Side-chain changes in an antibody Fv designed against LpoB

The target is the penicillin-binding protein activator LpoB from Desulfonatronovibrio. The site is a surface of strands and adjoining loops, where hydrophobic side chains lie among charged ones. All structures and binding effects described here are predicted by computation, not measured.

Target sequence: MKKYFAPLLFIACLFLASCGYNFAGSSPINMPEDKRHLFISQLINPTQEAWLEPYLRSNVRDEFTRRGQVNWVNQDQADALMQIEVIQFRTSDSQTGARDRTVRSTVTLNMEVKIVSASTGEVIWSSGSVSGRSSYFLQTEDRSMPGAYGPEHRKAAQDAADQAITRIADRLGDGF

Starting Fv: VH: EVQLVESGGGLIQPGGSLRLSCAASGLTLKGDIMSWVRQAPGKGLEWVSVLRPSGSAFYAGSVKGRFTISRDNSKNTLYLQMNSLRAEDTAVYYCARNDHDLPFDVWGQGTTVTVSS VL: DIQMTQSPSSLSASVGDRVTITCRASQSDDDSLNWYQQKPGKAPKLLIYAASTLQSGVPSRFSGSGSGTDFTLTISSLQPEDFATYYCQQDDFSLQATFGPGTKVDIK

A model of the two together, with the target as the first chain:
Amino acid sequence: MKKYFAPLLFIACLFLASCGYNFAGSSPINMPEDKRHLFISQLINPTQEAWLEPYLRSNVRDEFTRRGQVNWVNQDQADALMQIEVIQFRTSDSQTGARDRTVRSTVTLNMEVKIVSASTGEVIWSSGSVSGRSSYFLQTEDRSMPGAYGPEHRKAAQDAADQAITRIADRLGDGF
Amino acid sequence: EVQLVESGGGLIQPGGSLRLSCAASGLTLKGDIMSWVRQAPGKGLEWVSVLRPSGSAFYAGSVKGRFTISRDNSKNTLYLQMNSLRAEDTAVYYCARNDHDLPFDVWGQGTTVTVSS
Amino acid sequence: DIQMTQSPSSLSASVGDRVTITCRASQSDDDSLNWYQQKPGKAPKLLIYAASTLQSGVPSRFSGSGSGTDFTLTISSLQPEDFATYYCQQDDFSLQATFGPGTKVDIK
């Protein structure tokens, strides 16, 4: 009986660690009552990934809606404006082990969300710079031309974006 | 084809001001992360300031409060306003671009600022 | 703030030599380290980004390796045009770039 308590506790701790962003991602958005009508007024995407802008607009809206205390409205009805900036979007490769032909590709997305008062134009909250990361594996010979990435890359980029969005929403849940 | 050209350097007394310019061709500054990096005579590279596409600006501690980075999108030109200049600001000043996935991939040739009595 | 060191600060080498330069960062970042070459009177030139990826047009005799806090630039067979100062630089995508102090490679 007692010899199984330590393994179960250890497994529970590992589960909590592996679900850390989900654990934090359950927190409600803590918006002031007079700032609950939002509009995304700006999204800056300097990358070559045209799909990223509609993805971010959709997933930021969905995440903030899911957490509550947010109503998405037209700009003329908004109490607060959201500005989204993609700061960096990088992919790096490393080989796993010596002489291994497997490449680990890691996508890092760095972004910032600001909330601006619609009436004053002042920044009332900023997430600061937040990163998301995701990795995938492929064989060295499966890699196509430089800058030409397959569907695994886009999936990893989406996962990195979702991680960053979750972390931003968590920071807003900590309060204005 | 992508080119950055700095200008506005010169000899100035301590406490003086200078405005550096970086004219860009073959790229649009509005969409790029643009930086100033300096190099004192016989010394290494020192990052000075960065301007993001959003207009957010950041500075090294040694220049914060004295230097202001800006751009004029209609002229496709980056600026560095340098006030309250000190002898230790003597350097070659480079402007440089970060692509979204390449760090400092394009550099200008630099402009020399000498702060001396 | 990230602190960067490079070793050695200078070295003398002959054409054909294998040259190794190391860079250490005070904080870990798995893939943000970059290498630049600068010749006297010229602007720096990007050689390697993301620790090991060669920039377009850079000869294959250059290679980068490392992770965490320890990184290496290797020139497998030094050529006359490779005599220069080499800088490592760690990206801080929180907006601060940090350069190493440089390693000067001179003719022996």

Binder residues carry H: (heavy chain) or L: (light chain), and target residues have no prefix. Numbering is sequential along each chain. Each mutant is made from and compared with the template, the best design so far.

The first mutant combines H:p.Arg52Phe, H:p.Ser54His, H:p.Pro103Glu and L:p.Ser52Arg. In CDR-H2, H:Arg52 forms salt bridges with Glu85 and Glu112, and H:Ser54 hydrogen-bonds to Glu85. H:Pro103 rests on Arg90, and L:Ser52 grazes Asp93. The computed verdict is a large loss. No reliable pose emerges, and removing the partners of Glu85 is one plausible cause.

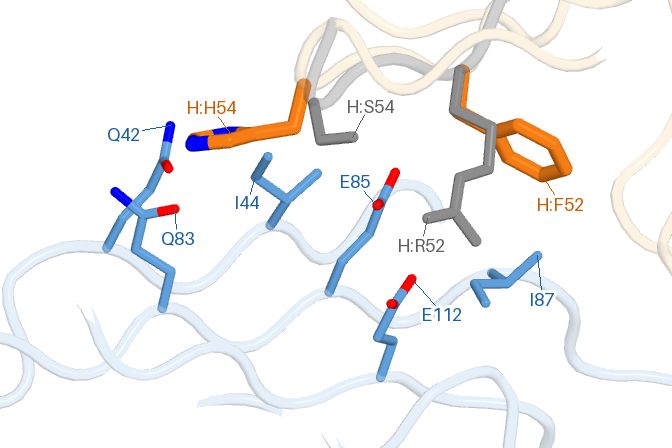
H:p.Arg52Phe and H:p.Ser54His, with old side chains gray, new ones orange, and target residues including Glu85, Ile87 and Glu112 blue. Each close-up shows one of several predicted models, with close polar atoms joined by dashes; the text follows the consensus of the predictions, so the two can differ.

H:p.Asp99Ser alters a CDR-H3 residue with no lasting target contact. Under this change, the interface is predicted to become stronger, and the mutant becomes the template. The serine only brushes Arg90, so direct contacts do not explain the gain.

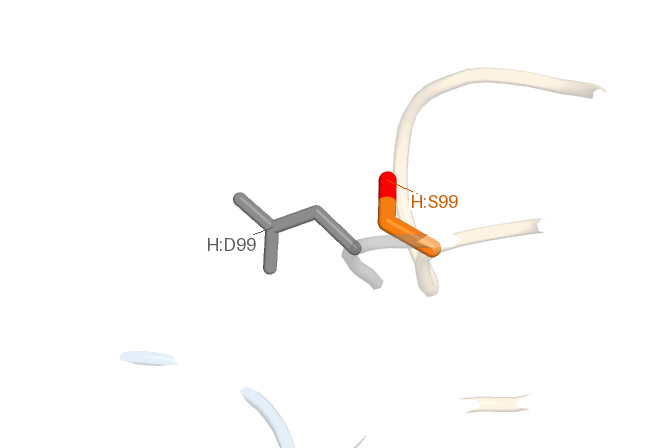
H:p.Asp99Ser, with no target residue close enough to draw.

H:p.Ser56Arg is paired with L:p.Asp91Ile. H:Ser56 in CDR-H2 hydrogen-bonds to Lys114, while L:Asp91 in CDR-L3, originally salt-bridged to Arg90, now only skims it and Gln88. This variant loses much of its predicted affinity. It cannot be placed reliably, perhaps because the arginine brings positive charge next to Lys114.

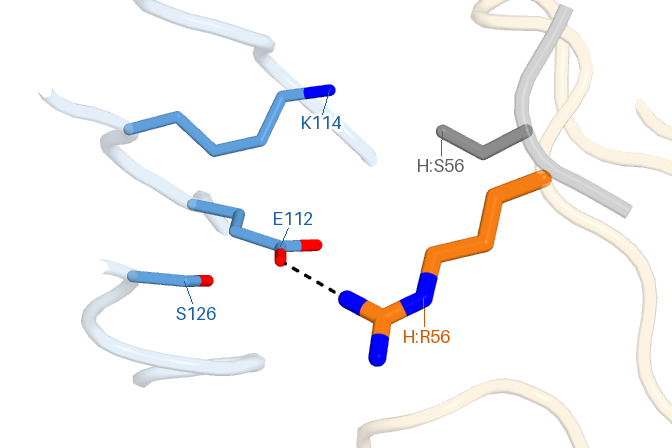
H:p.Ser56Arg with Glu112, Lys114 and Ser126.

H:p.Ser54Ala, L:p.Asp30Asn, L:p.Thr53Tyr and L:p.Phe93Leu come together. H:Ser54 bonds to Glu85, L:Asp30 forms a salt bridge with Arg133, L:Thr53 lies against Ser92, and L:Phe93 makes a backbone hydrogen bond to Ser129. With these changes, the modelled association seems to deteriorate sharply. No dependable pose remains; losing the serine hydroxyl and the aspartate charge may both contribute.

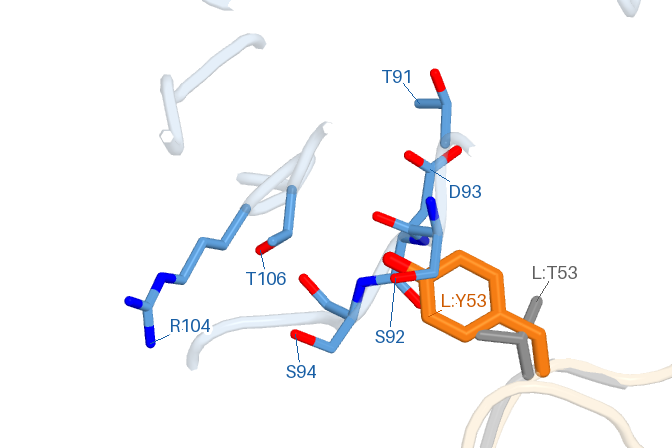
L:p.Thr53Tyr with Ser92, Asp93 and Arg104.

H:p.Ser99Gly and L:p.Asp30Glu alter the serine that brushes Arg90 and the CDR-L1 aspartate paired with Arg133. Carrying both, the binder is expected to bind about as well as the template, which is retained. The glycine still brushes Arg90, the glutamate finds no steady partner, and H:His100 loses its packing against Phe89. L:Asp31 takes over the Arg133 salt bridge, which may compensate.

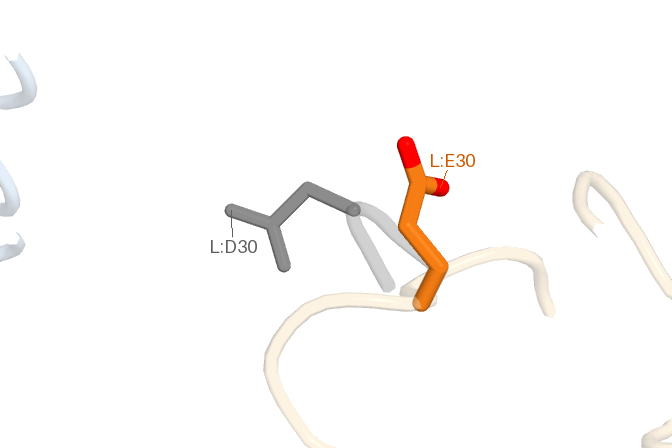
L:p.Asp30Glu, with no target residue close enough to draw.

H:p.Arg52Lys and H:p.Ser54Glu replace two partners of Glu85, the arginine also contacting Ile87 and Glu112. The predicted verdict is a large loss. There is no trustworthy pose. Glutamate probably repels Glu85, and lysine, although positive, may not span two carboxylates as arginine's broad guanidinium group does.

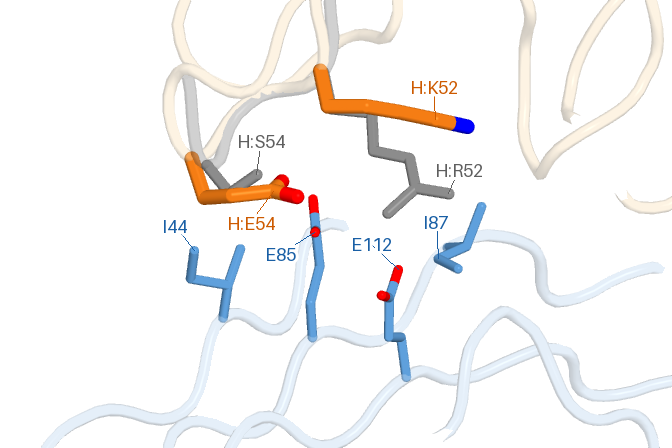
H:p.Arg52Lys and H:p.Ser54Glu with Ile44, Glu85, Ile87 and Glu112.

H:p.Ile33Lys and L:p.Leu95Phe alter CDR-H1 and CDR-L3 residues that both lie against Ile87, the leucine also meeting Gln88. Under this pair, the interface is expected to become far weaker. The binder finds no convincing placement, suggesting that the space around Ile87 rejects a charge, a bulky ring, or both.

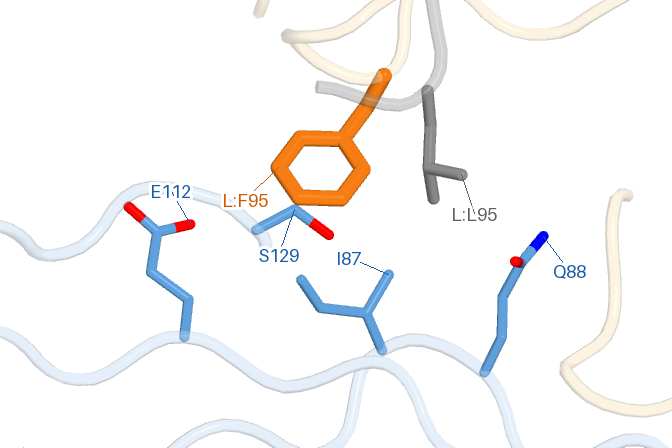
L:p.Leu95Phe with Ile87, Gln88, Glu112 and Ser129.

L:p.Thr53Tyr, now alone, enlarges the CDR-L2 residue resting on Ser92. This variant loses predicted affinity. The tyrosine hydrogen-bonds to Asp93 and lies against it and Arg143, but H:His100 no longer packs against Phe89. Accommodating the ring may shift the binder at a cost that the new contacts do not repay.

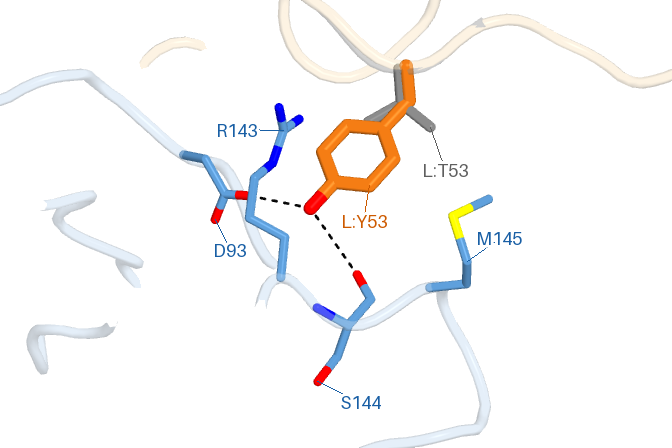
L:p.Thr53Tyr with Asp93, Arg143, Ser144 and Met145.

H:p.Leu102Ile is combined with L:p.Asp30Glu. H:Leu102 in CDR-H3 grazes Arg90, and L:Asp30 pairs with Arg133. With these changes, the computed association seems to improve, and both enter the template. The isoleucine has no steady contact, the glutamate only skims Arg104, and H:Pro103 loses its packing against Arg90. These contacts do not account for the gain.

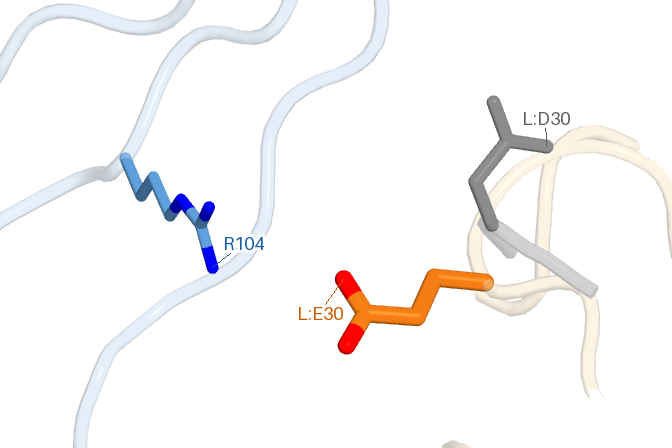
L:p.Asp30Glu with Arg104.

H:p.Pro53Ile replaces a CDR-H2 proline that scarcely reaches Ile44 and Glu85. Carrying it, the Fv is predicted to be a stronger binder than the template, and the change is kept. The isoleucine settles against Ile44 and Pro46, probably covering a hydrophobic patch that proline leaves exposed.

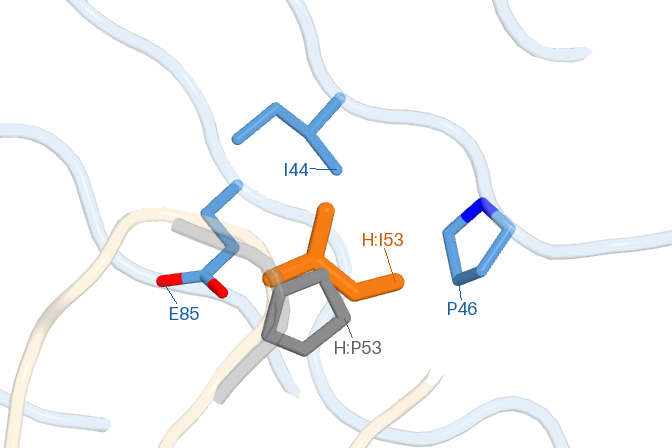
H:p.Pro53Ile with Ile44, Pro46 and Glu85.

H:p.His100Val alters the CDR-H3 residue that lies against Pro46, Thr47 and Phe89 and shares a backbone hydrogen bond with Phe89. The computed verdict is a loss. Valine keeps those contacts and adds Gln88, but packing is lost between H:Ser54 and Glu85 and between L:Leu95 and Gln88. The branched side chain may seat the other loops less well.

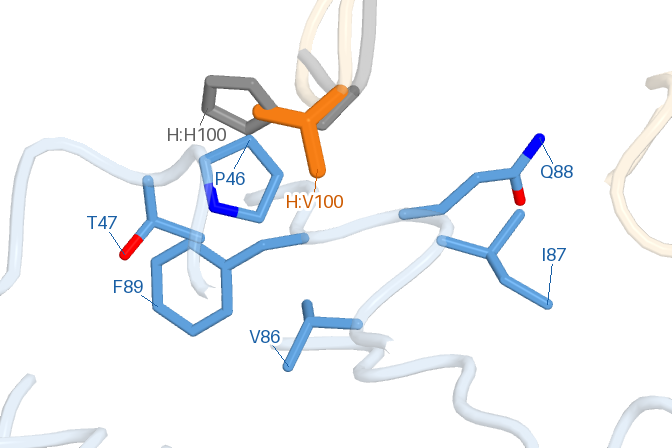
H:p.His100Val with Pro46, Thr47, Gln88 and Phe89.

H:p.Ser56Pro accompanies L:p.Asp31Ser. H:Ser56 bonds to Lys114, while L:Asp31 in CDR-L1 hydrogen-bonds to Ser92 and Thr108 and forms a salt bridge with Arg133. Under these changes, the modelled interface becomes much weaker. The new residues merely graze Lys114 and Arg90, respectively, and H:Arg52 and H:Ser54 lose part of their hold on Glu85. Lost polar bonds at either changed position could be responsible.

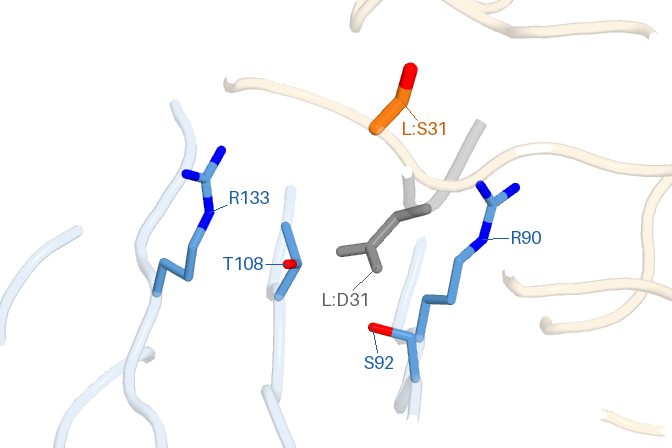
L:p.Asp31Ser with Arg90, Ser92, Thr108 and Arg133.

H:p.Ser54Leu replaces the serine that sits against Glu85 and bonds to it through backbone and side chain. The variant loses a great deal of predicted affinity. Leucine contacts Ile44 and Glu85, and H:Ile53 gains a backbone bond to Glu85, but the serine's bonds and the salt bridge from H:Arg52 to Glu85 disappear. A small hydroxyl-bearing residue appears to sustain this network, consistent with the histidine, alanine and glutamate mutants.

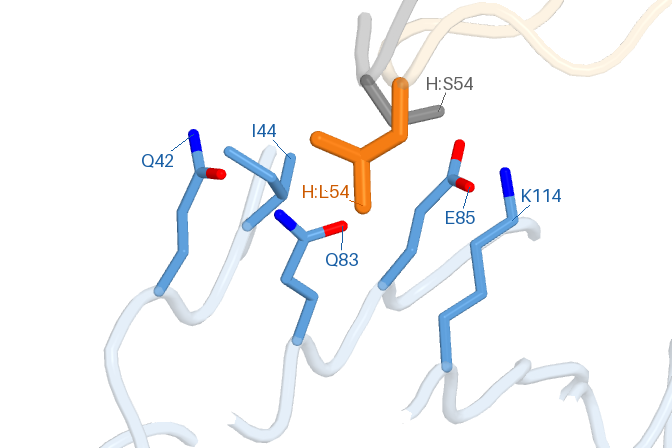
H:p.Ser54Leu with Ile44, Glu85 and Lys114.

H:p.Ser56Thr joins L:p.Asp91Leu, L:p.Phe93Pro and L:p.Leu95Met in CDR-L3. H:Ser56 bonds to Lys114, and L:Asp91 skims Gln88 and Arg90. L:Phe93 makes backbone bonds to Asn110 and Ser129 and rests on Asn110 and Ser131, while L:Leu95 covers Ile87 and Gln88. With these changes, the predicted association seems to improve, and all four are carried forward. Threonine keeps the Lys114 bond and methionine the packing, whereas L:Leu91 and L:Pro93 touch only lightly. H:Asp101 now meets Arg90. Preserving the old chemistry while adjusting the fit may help, but no single change can be credited.

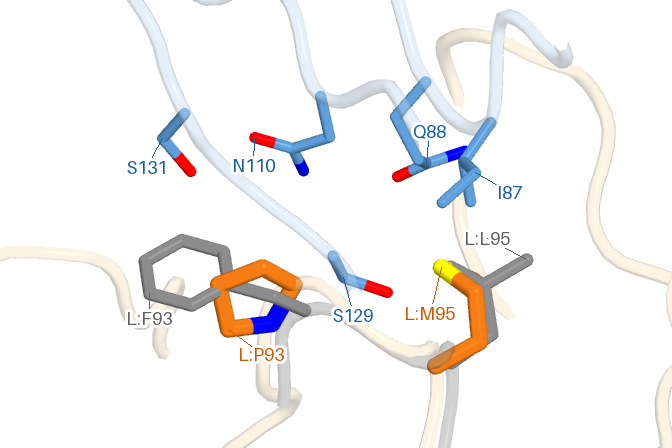
L:p.Phe93Pro and L:p.Leu95Met with Ile87, Gln88, Asn110, Ser129 and Ser131.

H:p.Ala57Thr and H:p.Asn98Ser alter CDR-H2 and CDR-H3 residues without steady target contacts. Carrying both, the Fv is expected to bind more strongly than the template, and both are kept. Neither new residue engages the target, although L:Pro93 now rests on Asn110. The effect may be indirect, through loop shape.

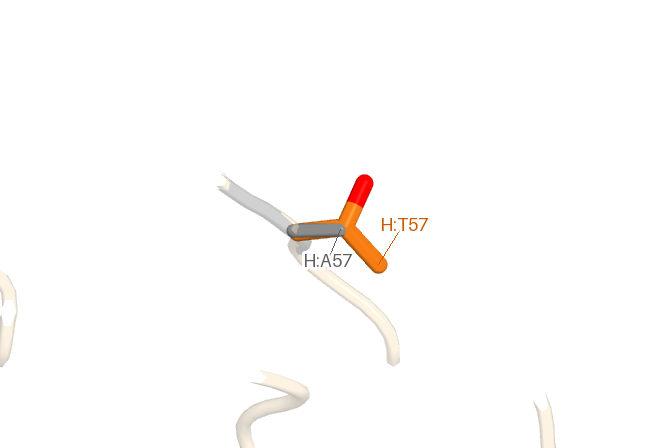
H:p.Ala57Thr, with no target residue close enough to draw.

This mutant is the best design overall, with a confidently modelled interface and far better predicted binding than the starting Fv. It carries H:p.Pro53Ile, H:p.Ser56Thr, H:p.Ala57Thr, H:p.Asn98Ser, H:p.Asp99Ser, H:p.Leu102Ile, L:p.Asp30Glu, L:p.Asp91Leu, L:p.Phe93Pro and L:p.Leu95Met.

Final Fv: VH: EVQLVESGGGLIQPGGSLRLSCAASGLTLKGDIMSWVRQAPGKGLEWVSVLRISGTTFYAGSVKGRFTISRDNSKNTLYLQMNSLRAEDTAVYYCARSSHDIPFDVWGQGTTVTVSS VL: DIQMTQSPSSLSASVGDRVTITCRASQSDEDSLNWYQQKPGKAPKLLIYAASTLQSGVPSRFSGSGSGTDFTLTISSLQPEDFATYYCQQLDPSMQATFGPGTKVDIK

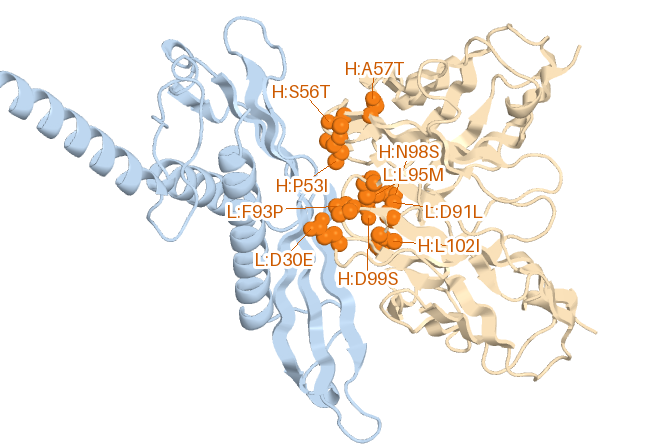
The final complex, with the target pale blue, the binder pale orange, and side chains that differ from the start as orange spheres.

The predictions favor a CDR-H2 that matches the site's mixed chemistry: H:Arg52 bridging Glu85 and Glu112, hydrophobic H:Ile53 against Ile44 and Pro46, small H:Ser54 bonded to Glu85, and serine or threonine at H:56 for Lys114. They also favor nonpolar, nonaromatic side chains at H:33 and L:95 around Ile87, and histidine at H:100 beside Pro46 and Thr47, its backbone bonded to Phe89. An acidic CDR-L1 appears to suit Arg133 and Arg167, the latter paired with L:Glu30 in the final model.

The predictions disfavor leucine at H:54, valine at H:100 and tyrosine at L:53, each of which adds local contacts while costing others elsewhere. Less certainly, since the changes come in combinations, they argue against replacing H:Arg52 or L:Asp31, removing the hydroxyl at H:56, or placing charge or a bulky ring against Ile87.